The target was a bacterial helix-turn-helix domain protein.

Target sequence: MIKCHFSRILGEKKLKVAEVARETGINKNTLHRLYNETATRVELDVIEKLCKYLDVEIGELLEIQGTD

Starting antibody Fv: VH: QVQLQQSRAELARPGASVKMSCKASGYNFTKYIMQWVKQRPGQALEWIGYIFPMFDIIKNNQKFKDKATLTADKSSSTAYMQLSSLTSDDSAVYYCARSKHGKIYWGQGTTLTVSS VL: DIVLTQSPAILSVTPGDSVSLSCRASQSVEDLLHWYQQRSHESPRLLITYADILLSGIPSRFSGNGSGTDFTLNINSVETEDFGMYFCQQLLQDPLTFGGGTKLEIK

All structures and binding changes below came from a computational model that assessed predicted interfaces; none was measured.

## Step 1: L:L32D

For L:L32D, the prediction was weaker binding. (H: and L: mark the antibody's heavy and light chains, each numbered sequentially; target residues have no prefix.) L:Leu32 in CDR-L1 had rested against Lys16, and the variant could not be placed reliably. Although aspartate complements lysine in charge, the site may have needed leucine's nonpolar surface.

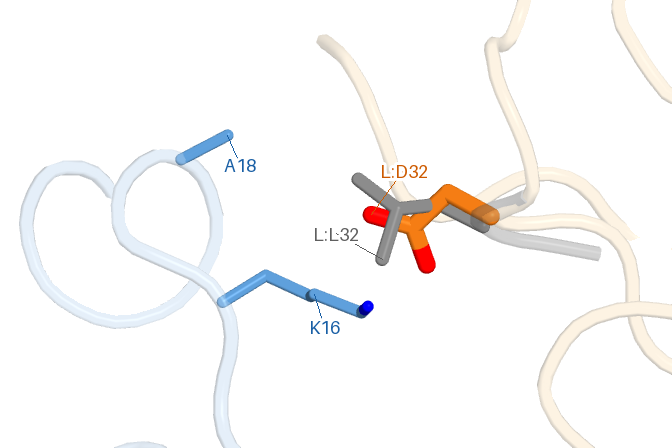
L:L32D near Lys16 and Ala18, overlaid on the earlier pose, with the old side chain gray, the new one orange and the target's residues blue. Dashes in these pictures mark polar contacts in a single prediction; the text goes by what most predictions agree on, which may be fewer bonds.

## Step 2: H:M54L/H:K100G/H:H101Q/L:I53M

H:M54L/H:K100G/H:H101Q/L:I53M was predicted to improve binding, and the variant became the incumbent. H:Leu54 in CDR-H2 still lay against Lys52, and H:Gln101 in CDR-H3 against Leu15. H:Gly100 grazed Glu19 and Glu23 where lysine had grazed Tyr53, while L:Met53 in CDR-L2 just reached Lys14. Elsewhere, L:Leu32 gained Ala18 and H:Ile57 lost Thr24. No single mutation could be credited.

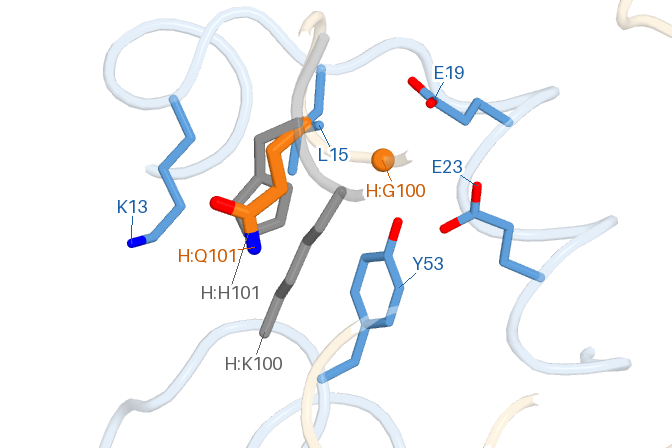
H:H101Q and H:K100G with Lys13, Leu15, Glu19, Glu23 and Tyr53.

## Step 3: H:G100A/L:D31A

Introduced into the incumbent, H:G100A/L:D31A impaired predicted binding and left the binding mode uncertain. L:Asp31 in CDR-L1 had formed a salt bridge with Lys16, which alanine cannot do. The added methyl at H:100 may also have crowded CDR-H3 near Glu19 and Glu23.

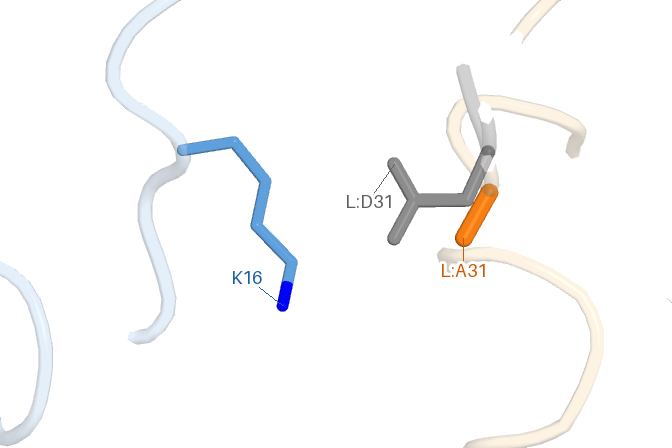
L:D31A beside Lys16.

## Step 4: L:D94E

When L:D94E was tried, modelled binding rose, and the mutation was kept. The CDR-L3 aspartate had only brushed the helical residue Arg22, whereas glutamate packed against it and formed a salt bridge. Since the charge was unchanged, the gain plausibly came from the reach of one extra methylene.

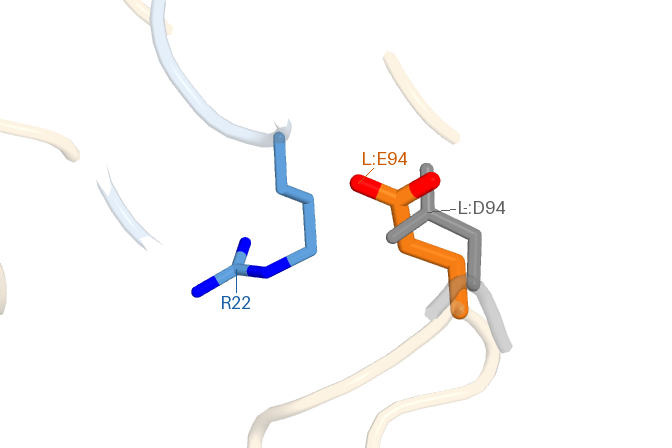
L:D94E beside Arg22.

## Step 5: H:F55W/L:L32N/L:Y50K/L:L96W

With H:F55W/L:L32N/L:Y50K/L:L96W, predicted affinity fell steeply, and no dependable complex emerged. H:Phe55 in CDR-H2 had packed against Thr24, Lys49 and Tyr53, and L:Leu96 in CDR-L3 against Arg22; tryptophan may have been too bulky for either site. L:Leu32 and L:Tyr50 (CDR-L2) had both covered Lys16 and Glu19, the tyrosine also hydrogen-bonding to Glu19. Their replacements offered less nonpolar surface.

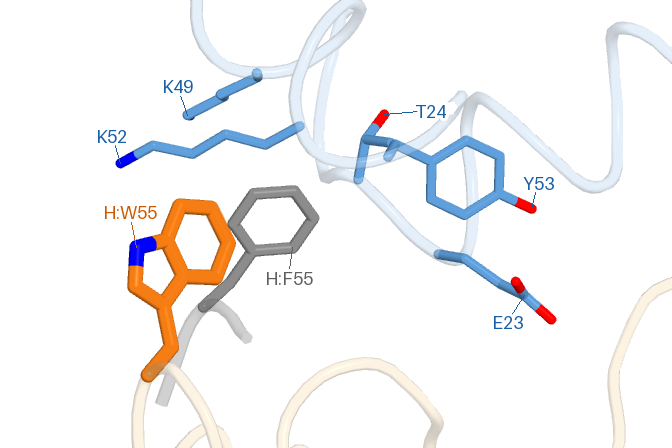
H:F55W overlaid on the earlier pose, with Glu23, Thr24, Lys49, Lys52 and Tyr53.

## Step 6: H:Y50D/H:I57P/L:L92I/L:E94V

The forecast for H:Y50D/H:I57P/L:L92I/L:E94V was much weaker binding, with no trustworthy pose. Valine removed the carboxylate that had paired with Arg22. The other positions had made only glancing contacts: H:Tyr50 and H:Ile57 in CDR-H2 around Glu23, and L:Leu92 in CDR-L3 with Ala18 and Arg22. Still, an aspartate near Glu23 or a loop-distorting proline could have contributed.

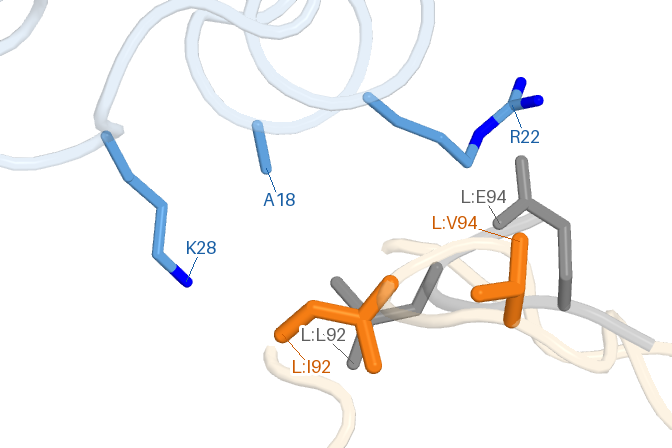
L:L92I and L:E94V with Ala18, Arg22 and Lys28.

## Step 7: H:F55I

H:F55I alone was predicted to impair binding severely. The phenyl ring had lain against Thr24, Lys49 and Tyr53, and without it the antibody could not be positioned with confidence. Hydrophobicity was apparently insufficient: the smaller, branched isoleucine presumably could not span these helical residues as a flat ring did.

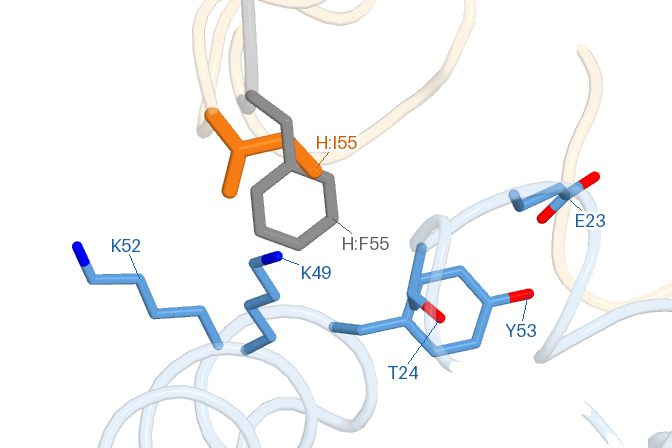
H:F55I among Glu23, Thr24, Lys49, Lys52 and Tyr53.

## Step 8: H:Y50H/H:L54S/L:Y50M/L:L91V

Swapped into the incumbent, H:Y50H/H:L54S/L:Y50M/L:L91V sharply reduced modelled binding and left the pose unresolved. Methionine lacked the hydroxyl that L:Tyr50 offered Glu19, and serine had little surface to replace H:Leu54 against Lys52. H:Tyr50 had been marginal, and L:Leu91 in CDR-L3 had bonded to Arg22 through its backbone, so their roles were less clear.

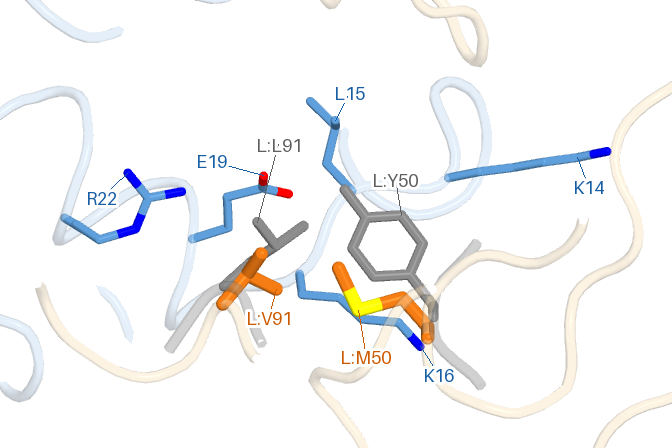
L:Y50M and L:L91V overlaid on the earlier pose, with Lys14, Leu15, Lys16, Glu19 and Arg22.

## Step 9: H:K31L/H:I33L/H:L54M

On testing H:K31L/H:I33L/H:L54M, binding dropped heavily according to the model, which settled on no reliable arrangement. In CDR-H1, H:Lys31 had formed a salt bridge with the loop residue Asp55, and H:Ile33 had packed against Glu23. With a conservative exchange at H:33 and the original methionine restored beside Lys52, the lost charge was the likeliest cause, though it was not isolated.

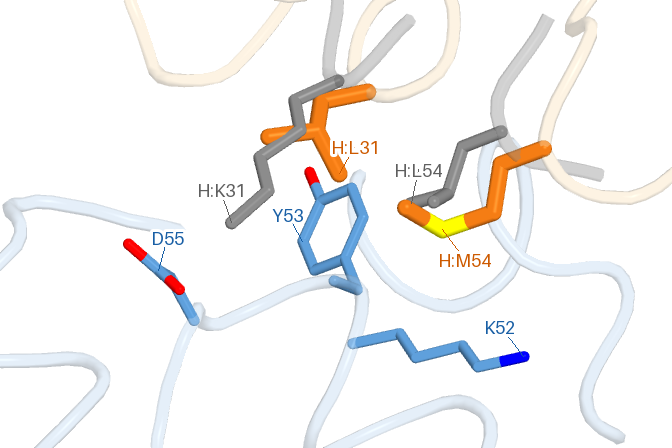
H:K31L and H:L54M with Lys52, Tyr53 and Asp55.

## Step 10: H:I33L/H:Y50W/L:D31G/L:L92Y

Where H:I33L/H:Y50W/L:D31G/L:L92Y was made, computed affinity declined greatly. H:Leu33 and H:Trp50 both packed against Glu23, and L:Tyr92 met Ala18 and hydrogen-bonded to Lys28. However, L:Gly31 lost the Lys16 salt bridge, L:Glu94 lost its bridge to Arg22, and L:Leu32 left Glu19. The new contacts apparently could not compensate.

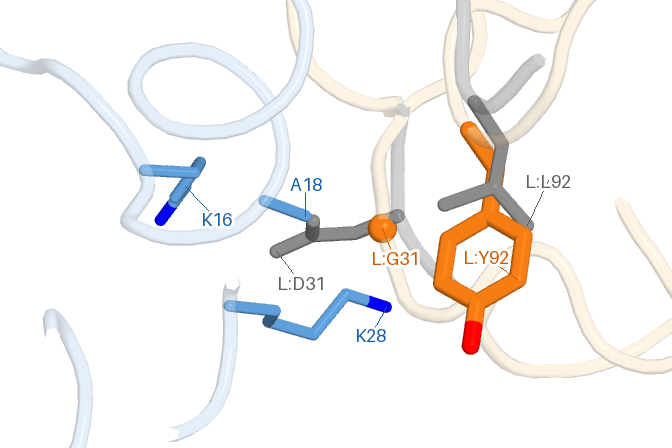
L:L92Y and L:D31G with Lys16, Ala18 and Lys28.

## Step 11: H:I58L/L:L55M/L:L91I

The prediction for H:I58L/L:L55M/L:L91I was stronger binding, and all three were carried forward. Neither H:58 in CDR-H2 nor L:55 in CDR-L2 touched the target consistently, before or after, and L:Ile91 kept the backbone hydrogen bond to Arg22. The contacts did not explain the gain.

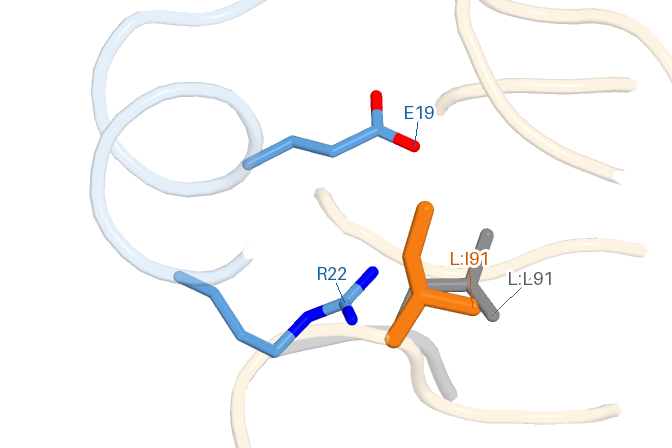
L:L91I near Glu19 and Arg22.

## Step 12: L:Y50W/L:L92E

L:Y50W/L:L92E was expected to weaken binding greatly, and the pose became uncertain. Tryptophan remained aromatic, but its larger ring and differently placed donor may have suited Lys16 and Glu19 less well than tyrosine. Glutamate added a charge where L:Leu92 had skimmed Ala18, Arg22 and Lys28, with unknown effect.

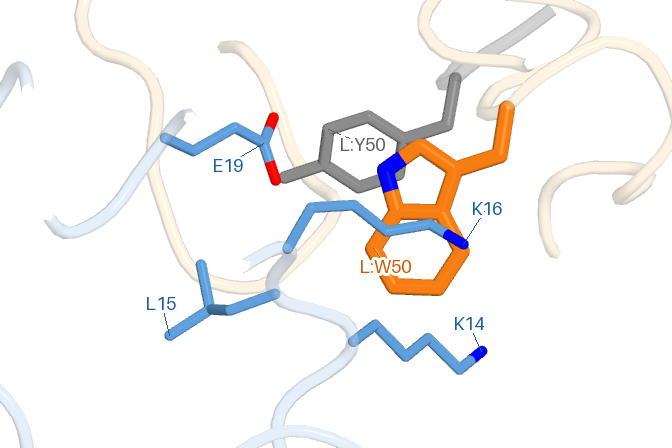
L:Y50W with Lys14, Leu15, Lys16 and Glu19.

## Step 13: L:L32I/L:Y50V

Placed in the incumbent, L:L32I/L:Y50V cut predicted binding substantially. Both β-branched residues still met Lys16, but both lost Glu19, including the tyrosine's hydrogen bond, and L:32 also lost Ala18. New contacts from H:Gln101 to Lys13 and L:Thr49 to Lys14 suggested a shift toward the neighbouring loop, which seemed a poor substitute for the helix.

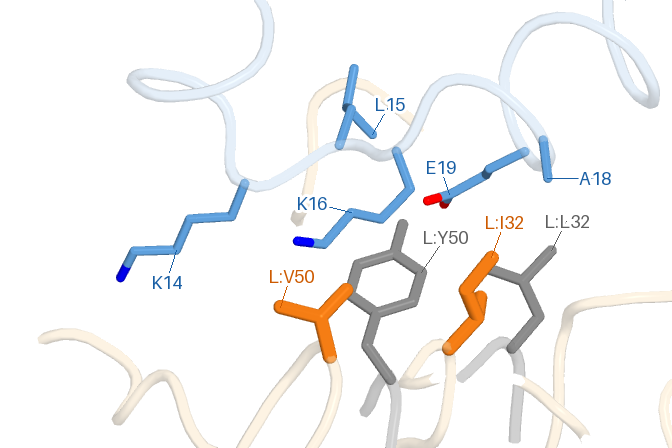
L:Y50V and L:L32I with Lys14, Leu15, Lys16, Ala18 and Glu19.

## Step 14: H:F52V/H:G100V/H:G102F

When H:F52V/H:G100V/H:G102F was tried, modelled binding fell markedly. H:Phe52 in CDR-H2 had packed against Glu23 and Tyr53; valine merely grazed Glu23. In CDR-H3, H:Val100 made no stable contact, and H:Phe102 met Lys14 where glycine had skimmed Leu15 and Glu19. Despite new packing elsewhere on Arg22 and Tyr53, H:Leu54 lost Lys52, H:Phe55 lost Tyr53, and H:Gln101 lost its hydrogen bond to the Tyr53 backbone. A smaller anchor and a bulkier loop may together have unseated the heavy chain.

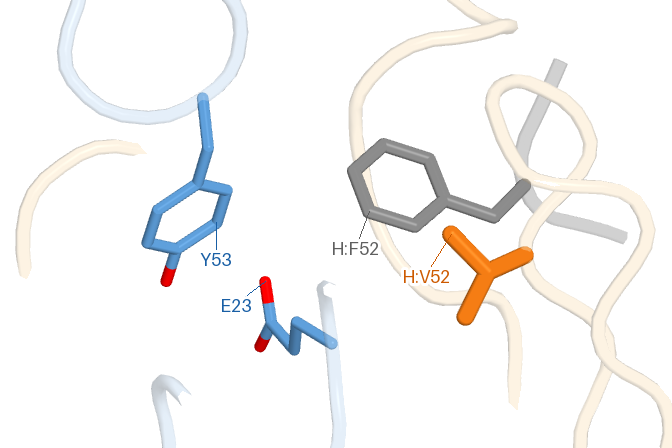
H:F52V beside Glu23 and Tyr53.

## Step 15: H:F55K/H:G100M/L:L32Y

With H:F55K/H:G100M/L:L32Y, expected affinity dropped steeply, and no credible placement was found. Lysine replaced the ring that had covered Thr24, Lys49 and Tyr53, bringing positive charge to a lysine-rich patch. Methionine near Glu23 and tyrosine near Lys16, Ala18 and Glu19 added bulk that may not have fitted.

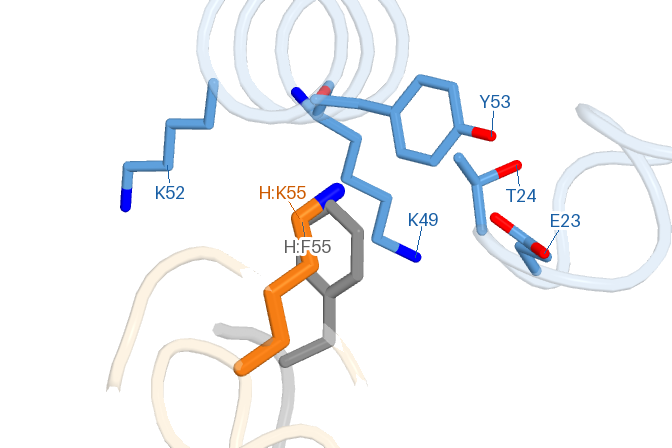
H:F55K overlaid on the earlier pose, with Glu23, Thr24, Lys49, Lys52 and Tyr53.

## Step 16: L:Q93E

The forecast for L:Q93E was essentially unchanged binding, and the incumbent stood. Both residues at this CDR-L3 position only brushed Arg22. Unlike L:Glu94, the new carboxylate formed no salt bridge, suggesting that complementary charge also needed the right geometry.

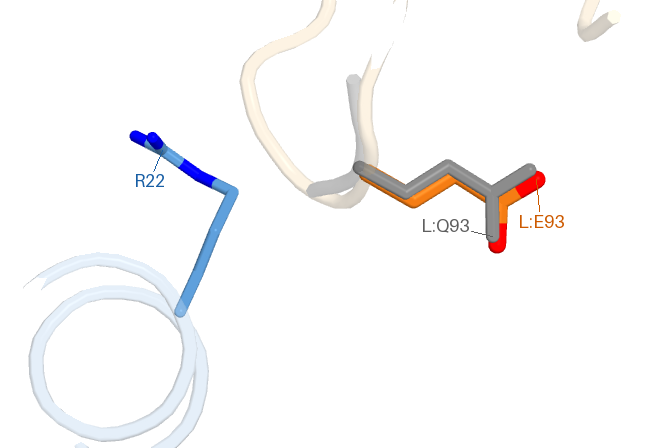
L:Q93E near Arg22.

## Step 17: H:I33L/H:I104A

H:I33L/H:I104A was predicted to strengthen binding and was adopted. H:Leu33 packed against Glu23 as isoleucine had, and H:104 in CDR-H3 remained without steady target contact. Nearby, however, the H:Gln101 backbone gained hydrogen bonds to Glu19 and Glu23, and the H:Gly102 backbone gained one to Glu19. The pair may have let CDR-H3 settle against this acidic helix face.

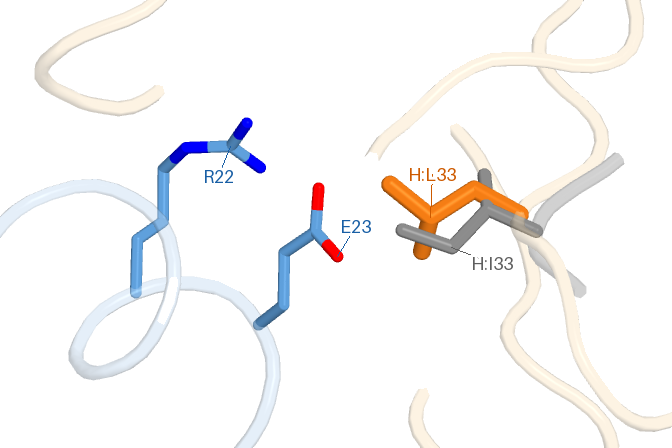
H:I33L with Arg22 and Glu23.

## Step 18: L:E30P

Introduced into the incumbent, L:E30P greatly impaired computed binding. L:Glu30 in CDR-L1 had formed a salt bridge with Lys28, whereas proline made no lasting contact. L:Leu32 and the backbones of H:Gln101 and H:Gly102 also lost Glu19, so the missing charge or proline's rigidity seemed to disturb both chains.

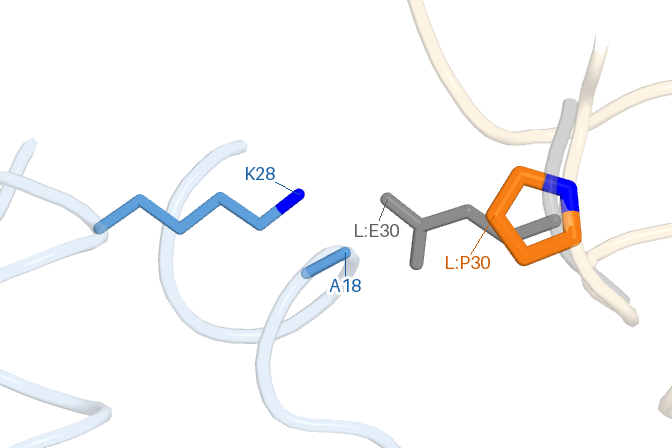
L:E30P with Ala18 and Lys28.

## The resulting design

The best design, from step 17, combined H:I33L/H:M54L/H:I58L/H:K100G/H:H101Q/H:I104A with L:I53M/L:L55M/L:L91I/L:D94E. It was predicted to bind far better than the start, with a confidently modelled interface.

Final sequence: VH: QVQLQQSRAELARPGASVKMSCKASGYNFTKYLMQWVKQRPGQALEWIGYIFPLFDILKNNQKFKDKATLTADKSSSTAYMQLSSLTSDDSAVYYCARSGQGKAYWGQGTTLTVSS VL: DIVLTQSPAILSVTPGDSVSLSCRASQSVEDLLHWYQQRSHESPRLLITYADMLMSGIPSRFSGNGSGTDFTLNINSVETEDFGMYFCQQILQEPLTFGGGTKLEIK

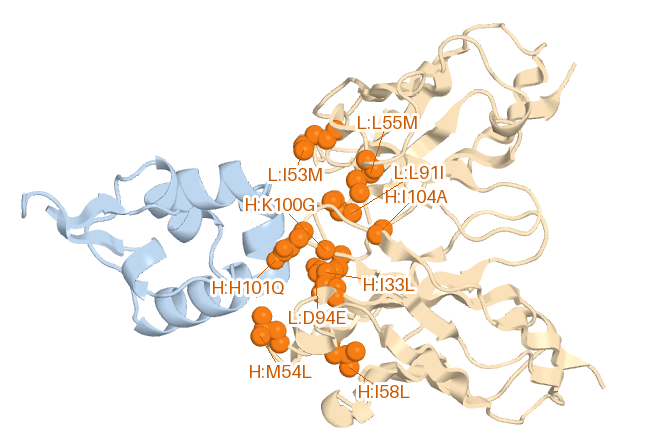
The final complex, with the target pale blue, the binder pale orange and side chains that differ from the start as orange spheres.

The predictions favoured a binder that met the target's charges with well-placed partners: L:Glu30 for Lys28, L:Asp31 for Lys16, L:Glu94 for Arg22 and H:Lys31 for Asp55. At L:94, glutamate was preferred to the shorter aspartate. Arg22 was also held by L:Leu96, H:Tyr50 and the L:Ile91 backbone.

Between these charges, the predictions favoured closely fitted packing: phenylalanines at H:52 and H:55 around Tyr53, leucines at H:33 and H:54 against Glu23 and Lys52, and L:Leu32 with L:Tyr50 over Lys16 and Glu19. A compact CDR-H3, with glycines flanking H:Gln101, offered its backbone to Glu19 and Glu23.

They disfavoured removing salt bridges, enlarging those glycines, or replacing L:Leu32, L:Tyr50 or either phenylalanine, even with another hydrophobic residue. The evidence was most direct for L:30, L:32, L:94 and H:55, which were each mutated alone; the other preferences rested on combined mutations and modelled contacts.